# Side-chain replacements in an antibody Fv against a YkuS family protein

Target, a YkuS family protein from Natranaerobiales: MKKVALEEELNFLRETLRENGYTPVSIDTDDMVSAAIITGRDENMMNIQDVEQAVPVIDARGMDERQIIQELDNRIS

Starting antibody Fv: VH: EVQLVESGGGLIQPGGSLRLSCAASGFRVILFPMSWVRQAPGKGLEWVSVISSSGATAYADSVKGRFTISRDNSKNTLYLQMSSLRAEDTAVYYCARLRTSPKHYWGQGTMVTVSS VL: DIQMTQSPFTLSASVGDRVTITCRASQSIGSYLNWYQQKPGKAPKLLIYAATNLRSGVPSRFSGSESGTDFTLTISSLQPEDFATYYCQQLYNAPLTFGQGTKVEIK

Numbering runs sequentially along each chain. All structures and binding effects here were computed, not measured.

The target site consisted mostly of loops, mixing acidic residues (Glu7, Asp28, Asp30, Asp42, Glu43) with basic Arg41 and hydrophobic Ile27, Met45 and Met46. All three heavy-chain binding loops (CDRs) engaged it, while the light chain met target Arg41 and Met45. Each round modified the best design so far, called the parent.

## Round 1

Heavy-chain p.Ser101Asp with light-chain p.Leu91Ile and p.Asn93Ser gave a variant predicted to bind better, and it became the parent.

Heavy-chain position 101, previously without a steady contact, formed a salt bridge to target Arg41, though near like-charged Asp42. In light-chain CDR-L3, glancing contacts gave way to an Ile91 backbone hydrogen bond with target Asn44 and Ser93 packing against target Met45. Light-chain Tyr32 lost its hydrogen bond to the target Arg41 backbone. No single replacement could be credited.

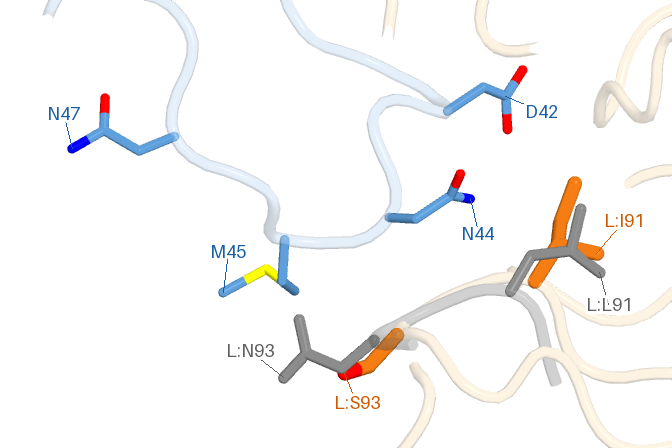
Light-chain p.Asn93Ser and p.Leu91Ile, old side chains gray and new orange, with target Asp42, Asn44, Met45 and Asn47 in blue. These views use one predicted model apiece and draw its polar contacts as dashes; the description keeps to bonds found in a majority of the models.

## Round 2

After light-chain p.Ser93Arg, the binder was predicted to hold the target more loosely than the parent, which was kept.

Serine had rested against target Met45, whereas arginine only grazed it. Despite some contacts gained elsewhere, a long, charged side chain probably suited this hydrophobic neighbor poorly.

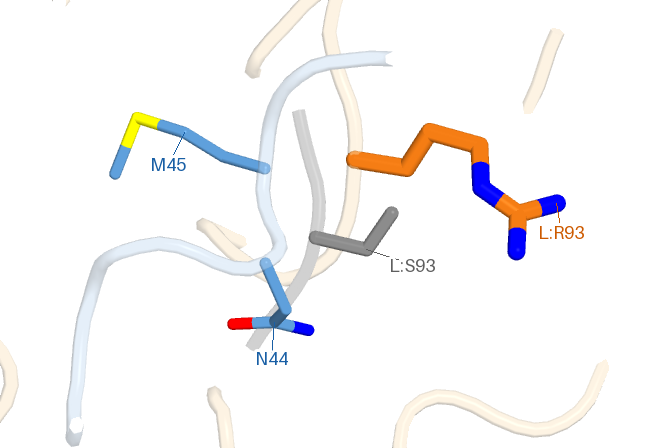
Light-chain p.Ser93Arg with target Asn44 and Met45.

## Round 3

For heavy-chain p.Ser52Trp with light-chain p.Ile91Tyr and p.Tyr92Leu, predicted binding deteriorated sharply, and the parent stayed.

Heavy-chain Ser52 had lain against target Met46, while light-chain Ile91 and Tyr92 made backbone hydrogen bonds to target Asn44 and Met45. The variant could not be placed reliably, so crowding by the new rings was only a guess.

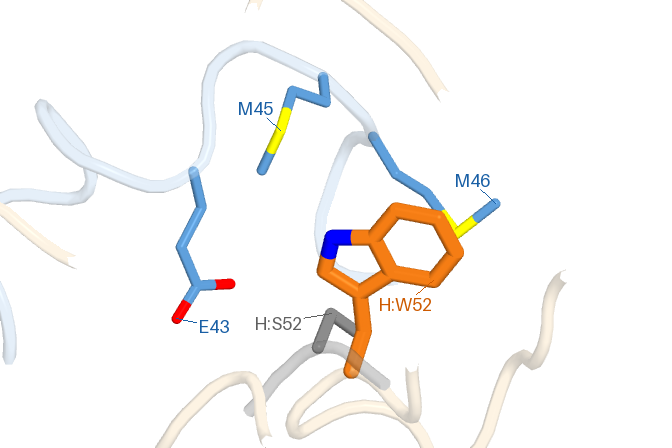
Heavy-chain p.Ser52Trp with target Glu43, Met45 and Met46.

## Round 4

The model said heavy-chain p.Gly26Asp weakened the interface, and it was dropped.

This CDR-H1 glycine had hydrogen-bonded through its backbone to target Asp30. Aspartate instead put a like charge there, and heavy-chain Arg28 lost a backbone bond to target Thr29. Repulsion or the loss of glycine's flexibility may have been responsible.

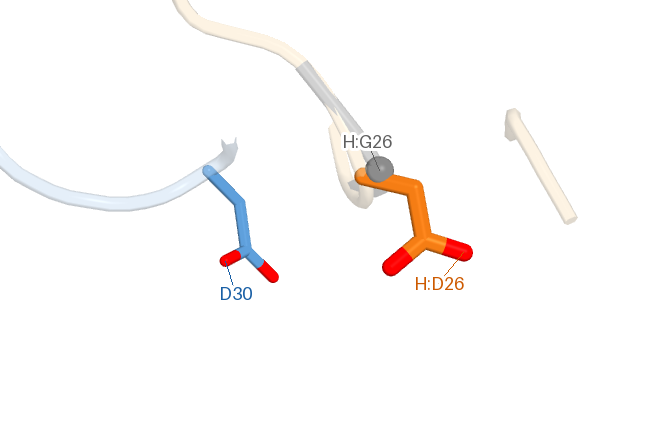
Heavy-chain p.Gly26Asp with target Asp30.

## Round 5

Predicted affinity for heavy-chain p.Gly26Arg, p.Phe27Leu and p.Arg97Trp together was severely compromised, leaving the parent in place.

Heavy-chain Gly26 and Phe27 had made backbone hydrogen bonds to target Asp30, and heavy-chain Arg97 a salt bridge to target Asp28. Tryptophan could not supply that charge, but no dependable structure emerged, and the effects could not be separated.

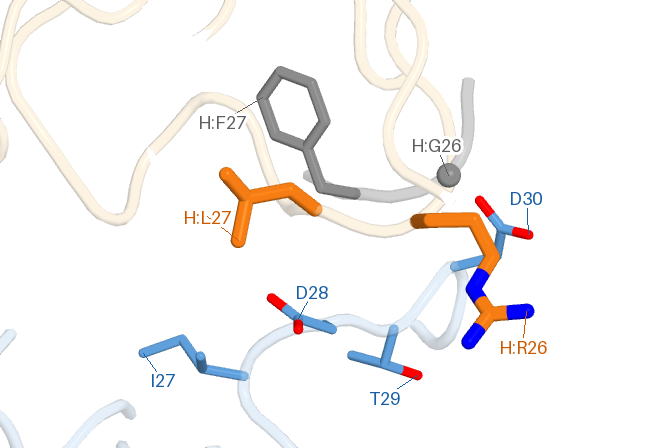
Heavy-chain p.Gly26Arg and p.Phe27Leu with target Ile27, Asp28, Thr29 and Asp30.

## Round 6

With heavy-chain p.Phe27Leu and p.Phe32Leu plus light-chain p.Tyr32Phe, the design ranked below the parent in predicted binding and was set aside.

Heavy-chain position 27 lost its backbone bond to target Asp30, and heavy-chain Arg97 its salt bridge to target Asp28. Heavy-chain Leu32 kept target Ile27 and added Ile38, while light-chain Phe32 leaned on target Arg41. The polar losses perhaps outweighed the extra packing.

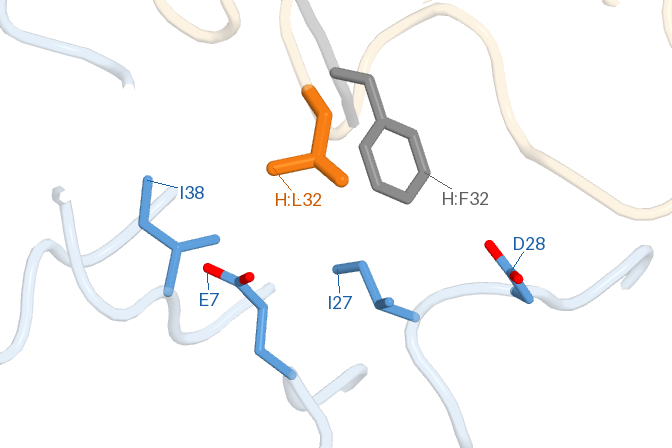
Heavy-chain p.Phe32Leu with target Glu7, Ile27, Asp28 and Ile38.

## Round 7

The heavy-chain p.Gly55Tyr variant was predicted to bind far worse, so glycine stayed.

This CDR-H2 glycine had only brushed target Gln53, and the variant's placement was uncertain. Contacts did not explain the loss, although glycine can adopt backbone angles that strain other residues.

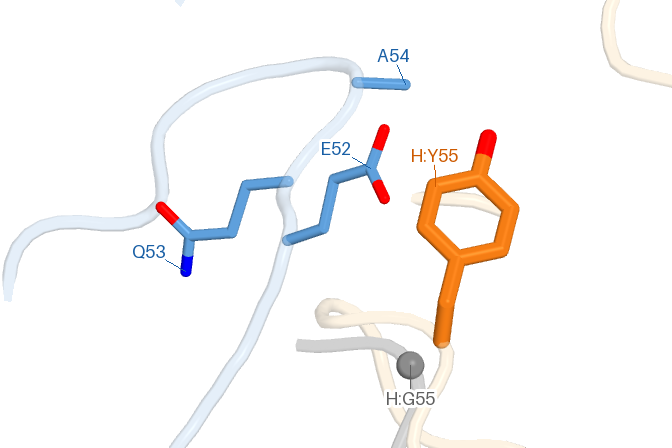
Heavy-chain p.Gly55Tyr with target Glu52, Gln53 and Ala54.

## Round 8

After heavy-chain p.Thr100Ala, the modelled hold on the target was much looser, and the parent was retained.

This CDR-H3 threonine had nestled against target Asp42, hydrogen-bonding through both backbone and side chain. The variant gave no trustworthy complex, but alanine's lack of a hydroxyl for that carboxylate was a plausible cause.

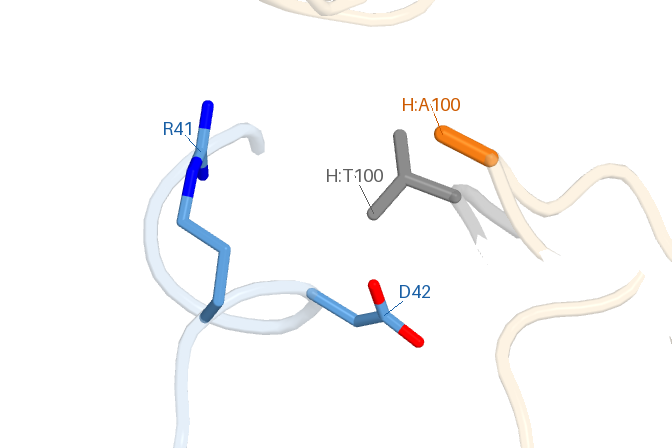
Heavy-chain p.Thr100Ala with target Arg41 and Asp42.

## Round 9

For heavy-chain p.Ser53His, p.Arg99His and p.Thr100His, computed binding deteriorated greatly, and none was kept.

The serine had hydrogen-bonded to target Glu43 and Gln53, the arginine had paired with target Glu7 and Asp42, and the threonine had also held Asp42. The variant's contacts were unresolved; histidine's rigid, mostly neutral ring probably could not fill all these roles.

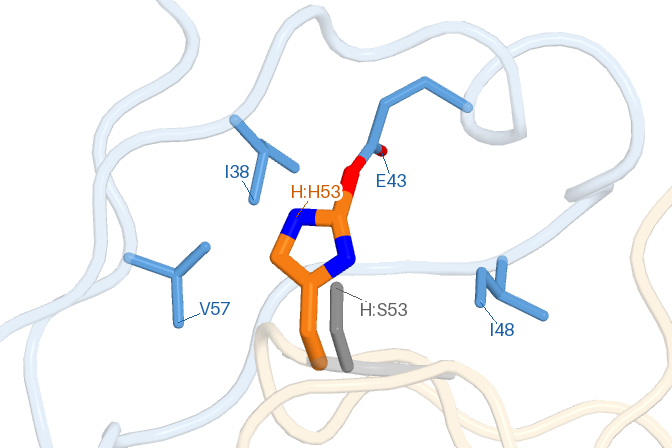
Heavy-chain p.Ser53His with target Ile38, Glu43, Ile48 and Val57.

## Round 10

According to the model, heavy-chain p.Phe27Val greatly weakened the interface, so it was discarded.

Phenylalanine had bonded to target Asp30 through its backbone, which valine could in principle do too, yet the variant found no reliable position. The ring may have supported the shape of CDR-H1, consistent with leucine losing that bond in round 6.

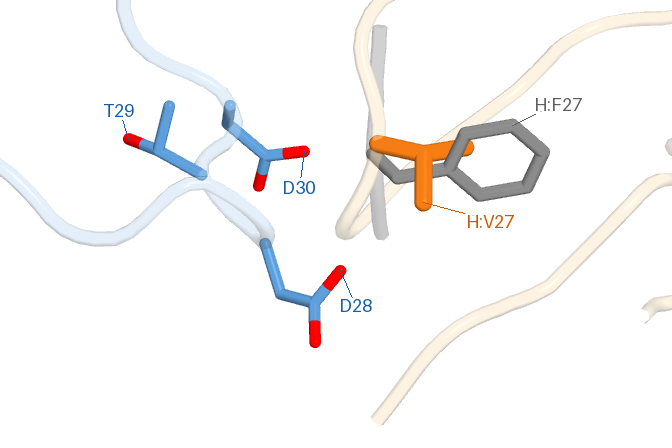
Heavy-chain p.Phe27Val with target Asp28, Thr29 and Asp30.

## Round 11

With heavy-chain p.Phe32Leu alone, the design ranked above the parent in predicted binding and succeeded it.

Leucine preserved the hydrophobic contact with target Ile27. Heavy-chain Gly26 and Ser54 gained backbone hydrogen bonds to target Thr29 and Gln53, respectively, though heavy-chain Lys103 lost its packing with target Asp28. The smaller side chain may have let the loops settle better. In hindsight, round 6 probably suffered from its other replacements or their combination.

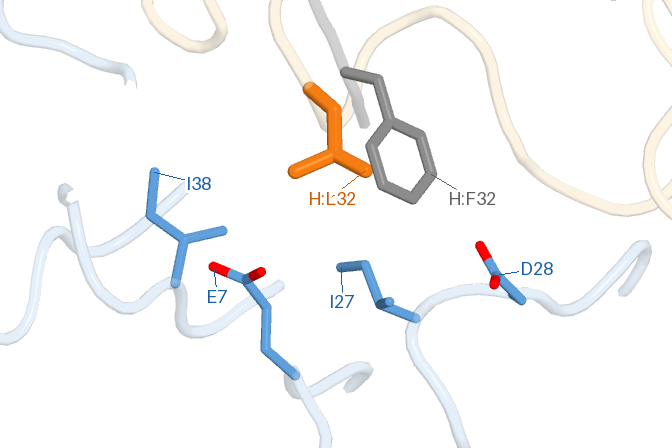
Heavy-chain p.Phe32Leu with target Glu7, Ile27, Asp28 and Ile38.

## Round 12

Expected affinity for heavy-chain p.Arg97Tyr with light-chain p.Ile91Ala and p.Tyr92Lys was badly compromised, and the parent stood.

Heavy-chain Arg97 had paired with target Asp28. Light-chain Ile91 by then made only faint contacts, while light-chain Tyr92 shared a backbone bond with target Met45. With no credible complex to inspect, the lost arginine charge was one suspect among several.

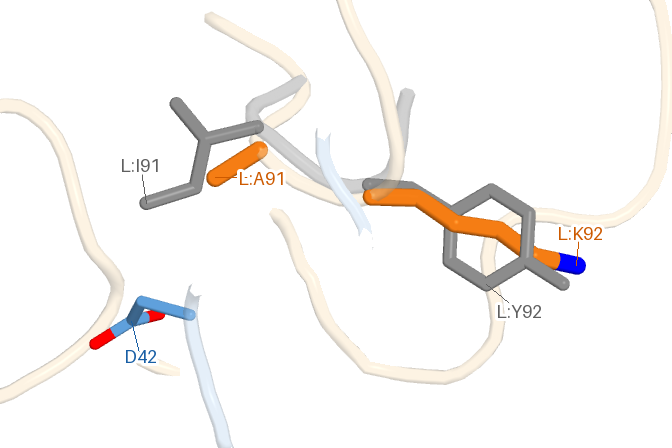
Light-chain p.Tyr92Lys and p.Ile91Ala, overlaid on the parent's pose, with target Asp42.

## Round 13

The variant combining heavy-chain p.Leu31Ser, p.Pro33Ala and p.Arg97Leu was predicted to bind far worse and went no further.

Heavy-chain Leu31 had covered target Ile27, Val33 and Ala36, and the proline had abutted target Glu43. The new arrangement was uncertain, but the replacements plausibly sacrificed both hydrophobic burial and the salt bridge to target Asp28.

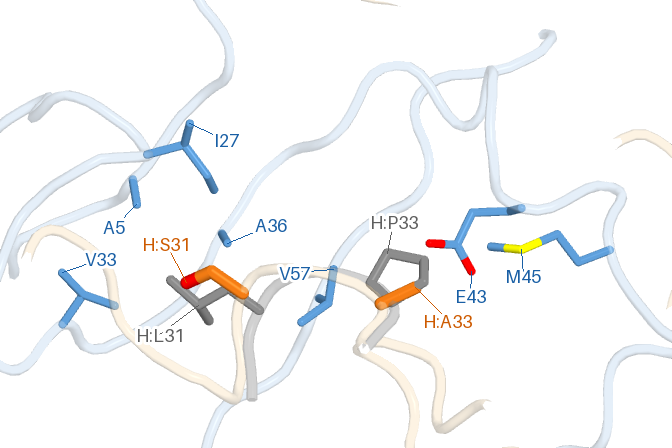
Heavy-chain p.Leu31Ser and p.Pro33Ala, overlaid on the parent's pose, with target residues including Ile27, Val33, Ala36 and Glu43.

## Round 14

After heavy-chain p.Ala56Gly, p.Arg97Tyr and p.Arg99Tyr, the binder was expected to hold on far more loosely, so the parent remained.

The alanine had merely skimmed the surface, but the arginines had formed salt bridges with target Asp28, Glu7 and Asp42. No binding mode was well defined; neutral tyrosines probably matched these acids poorly.

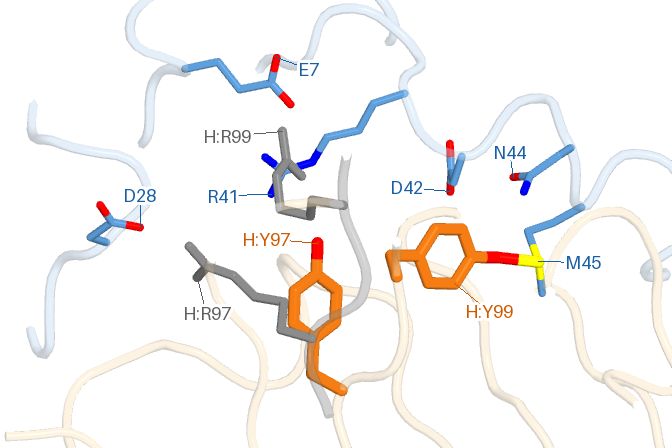
Heavy-chain p.Arg99Tyr and p.Arg97Tyr with target residues including Glu7, Asp28, Arg41 and Asp42.

## Round 15

For heavy-chain p.Arg28Ser, predicted binding deteriorated steeply, and arginine was kept.

Arginine had stretched along target Asp30 and Asp31, hydrogen-bonding to the Asp30 backbone. Serine's contacts could not be established, but it presumably lacked the reach and positive charge suited to this acidic loop.

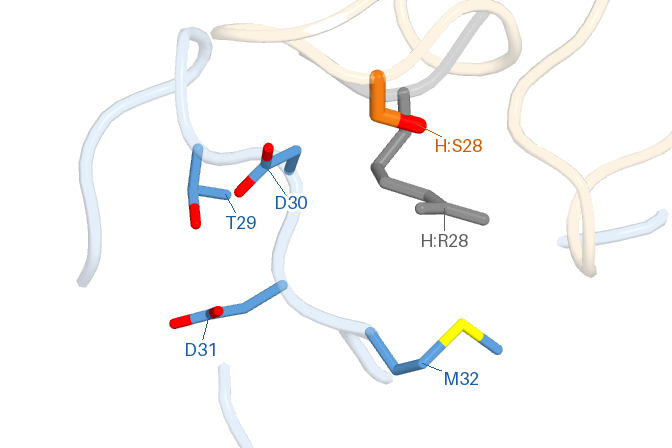
Heavy-chain p.Arg28Ser with target Thr29, Asp30, Asp31 and Met32.

## Round 16

The model indicated that heavy-chain p.Arg99Gly drastically weakened the interface, and it was not adopted.

Glycine removed the side chain that had bridged target Glu7 and Asp42, and no convincing complex resulted. This lone replacement suggested that those salt bridges outweighed any repulsion from nearby target Arg41, in keeping with rounds 9 and 14.

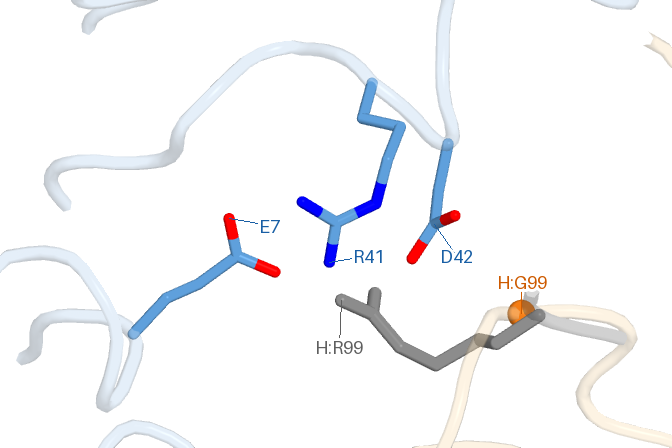
Heavy-chain p.Arg99Gly with target Glu7, Arg41 and Asp42.

## Round 17

With light-chain p.Ser31Asn, the design ranked above the parent in predicted binding and was carried forward.

This CDR-L1 serine had made no lasting contact, whereas asparagine hydrogen-bonded to target Arg41, probably because its amide reached farther. Heavy-chain framework residue Val2 also came to rest against target Asp28.

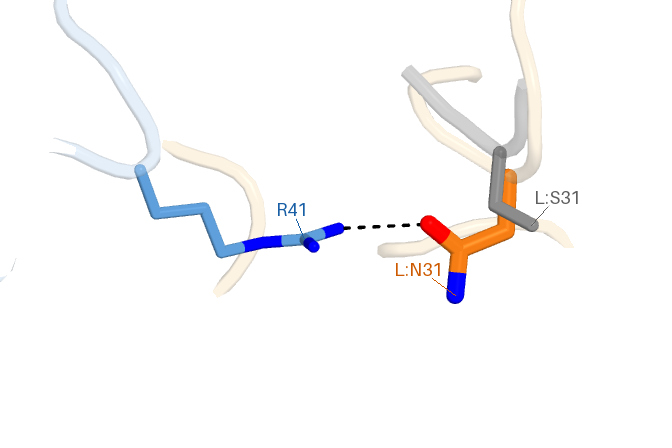
Light-chain p.Ser31Asn with target Arg41.

## The resulting design

The best design overall came from round 17: VH: EVQLVESGGGLIQPGGSLRLSCAASGFRVILLPMSWVRQAPGKGLEWVSVISSSGATAYADSVKGRFTISRDNSKNTLYLQMSSLRAEDTAVYYCARLRTDPKHYWGQGTMVTVSS VL: DIQMTQSPFTLSASVGDRVTITCRASQSIGNYLNWYQQKPGKAPKLLIYAATNLRSGVPSRFSGSESGTDFTLTISSLQPEDFATYYCQQIYSAPLTFGQGTKVEIK

It carried heavy-chain p.Phe32Leu and p.Ser101Asp with light-chain p.Ser31Asn, p.Leu91Ile and p.Asn93Ser. It was predicted to bind far better than the starting design, with a confidently modelled interface.

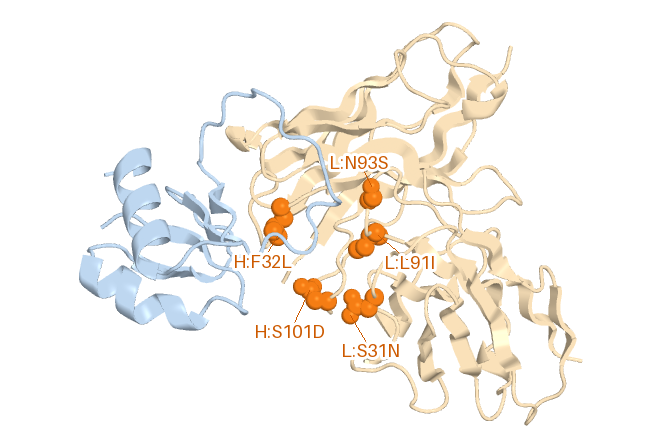
The whole final complex, target pale blue and binder pale orange, with side chains that differ from the start as orange spheres.

## What the predictions favored

The predictions favored positive charges and hydrogen-bond donors facing the target's acidic loops. Single replacements supported heavy-chain Arg28 beside target Asp30, heavy-chain Arg99 at target Glu7 and Asp42, and the heavy-chain Thr100 hydroxyl at target Asp42. Heavy-chain Arg97, opposite target Asp28, also seemed important but was never changed alone.

Around target Ile27, they favored leucines at heavy-chain positions 31 and 32. The light chain did best with an amide at position 31 for target Arg41 and a small residue at 93 for target Met45. Heavy-chain Asp101 remained of uncertain value, since it ended without its salt bridge and near target Glu7, Glu9 and Asp42.

The changes to avoid, by these predictions, were removing the interface arginines or the heavy-chain Thr100 hydroxyl, shrinking heavy-chain Phe27, and placing an acid at heavy-chain position 26, a bulky ring at heavy-chain 55 or arginine at light-chain 93.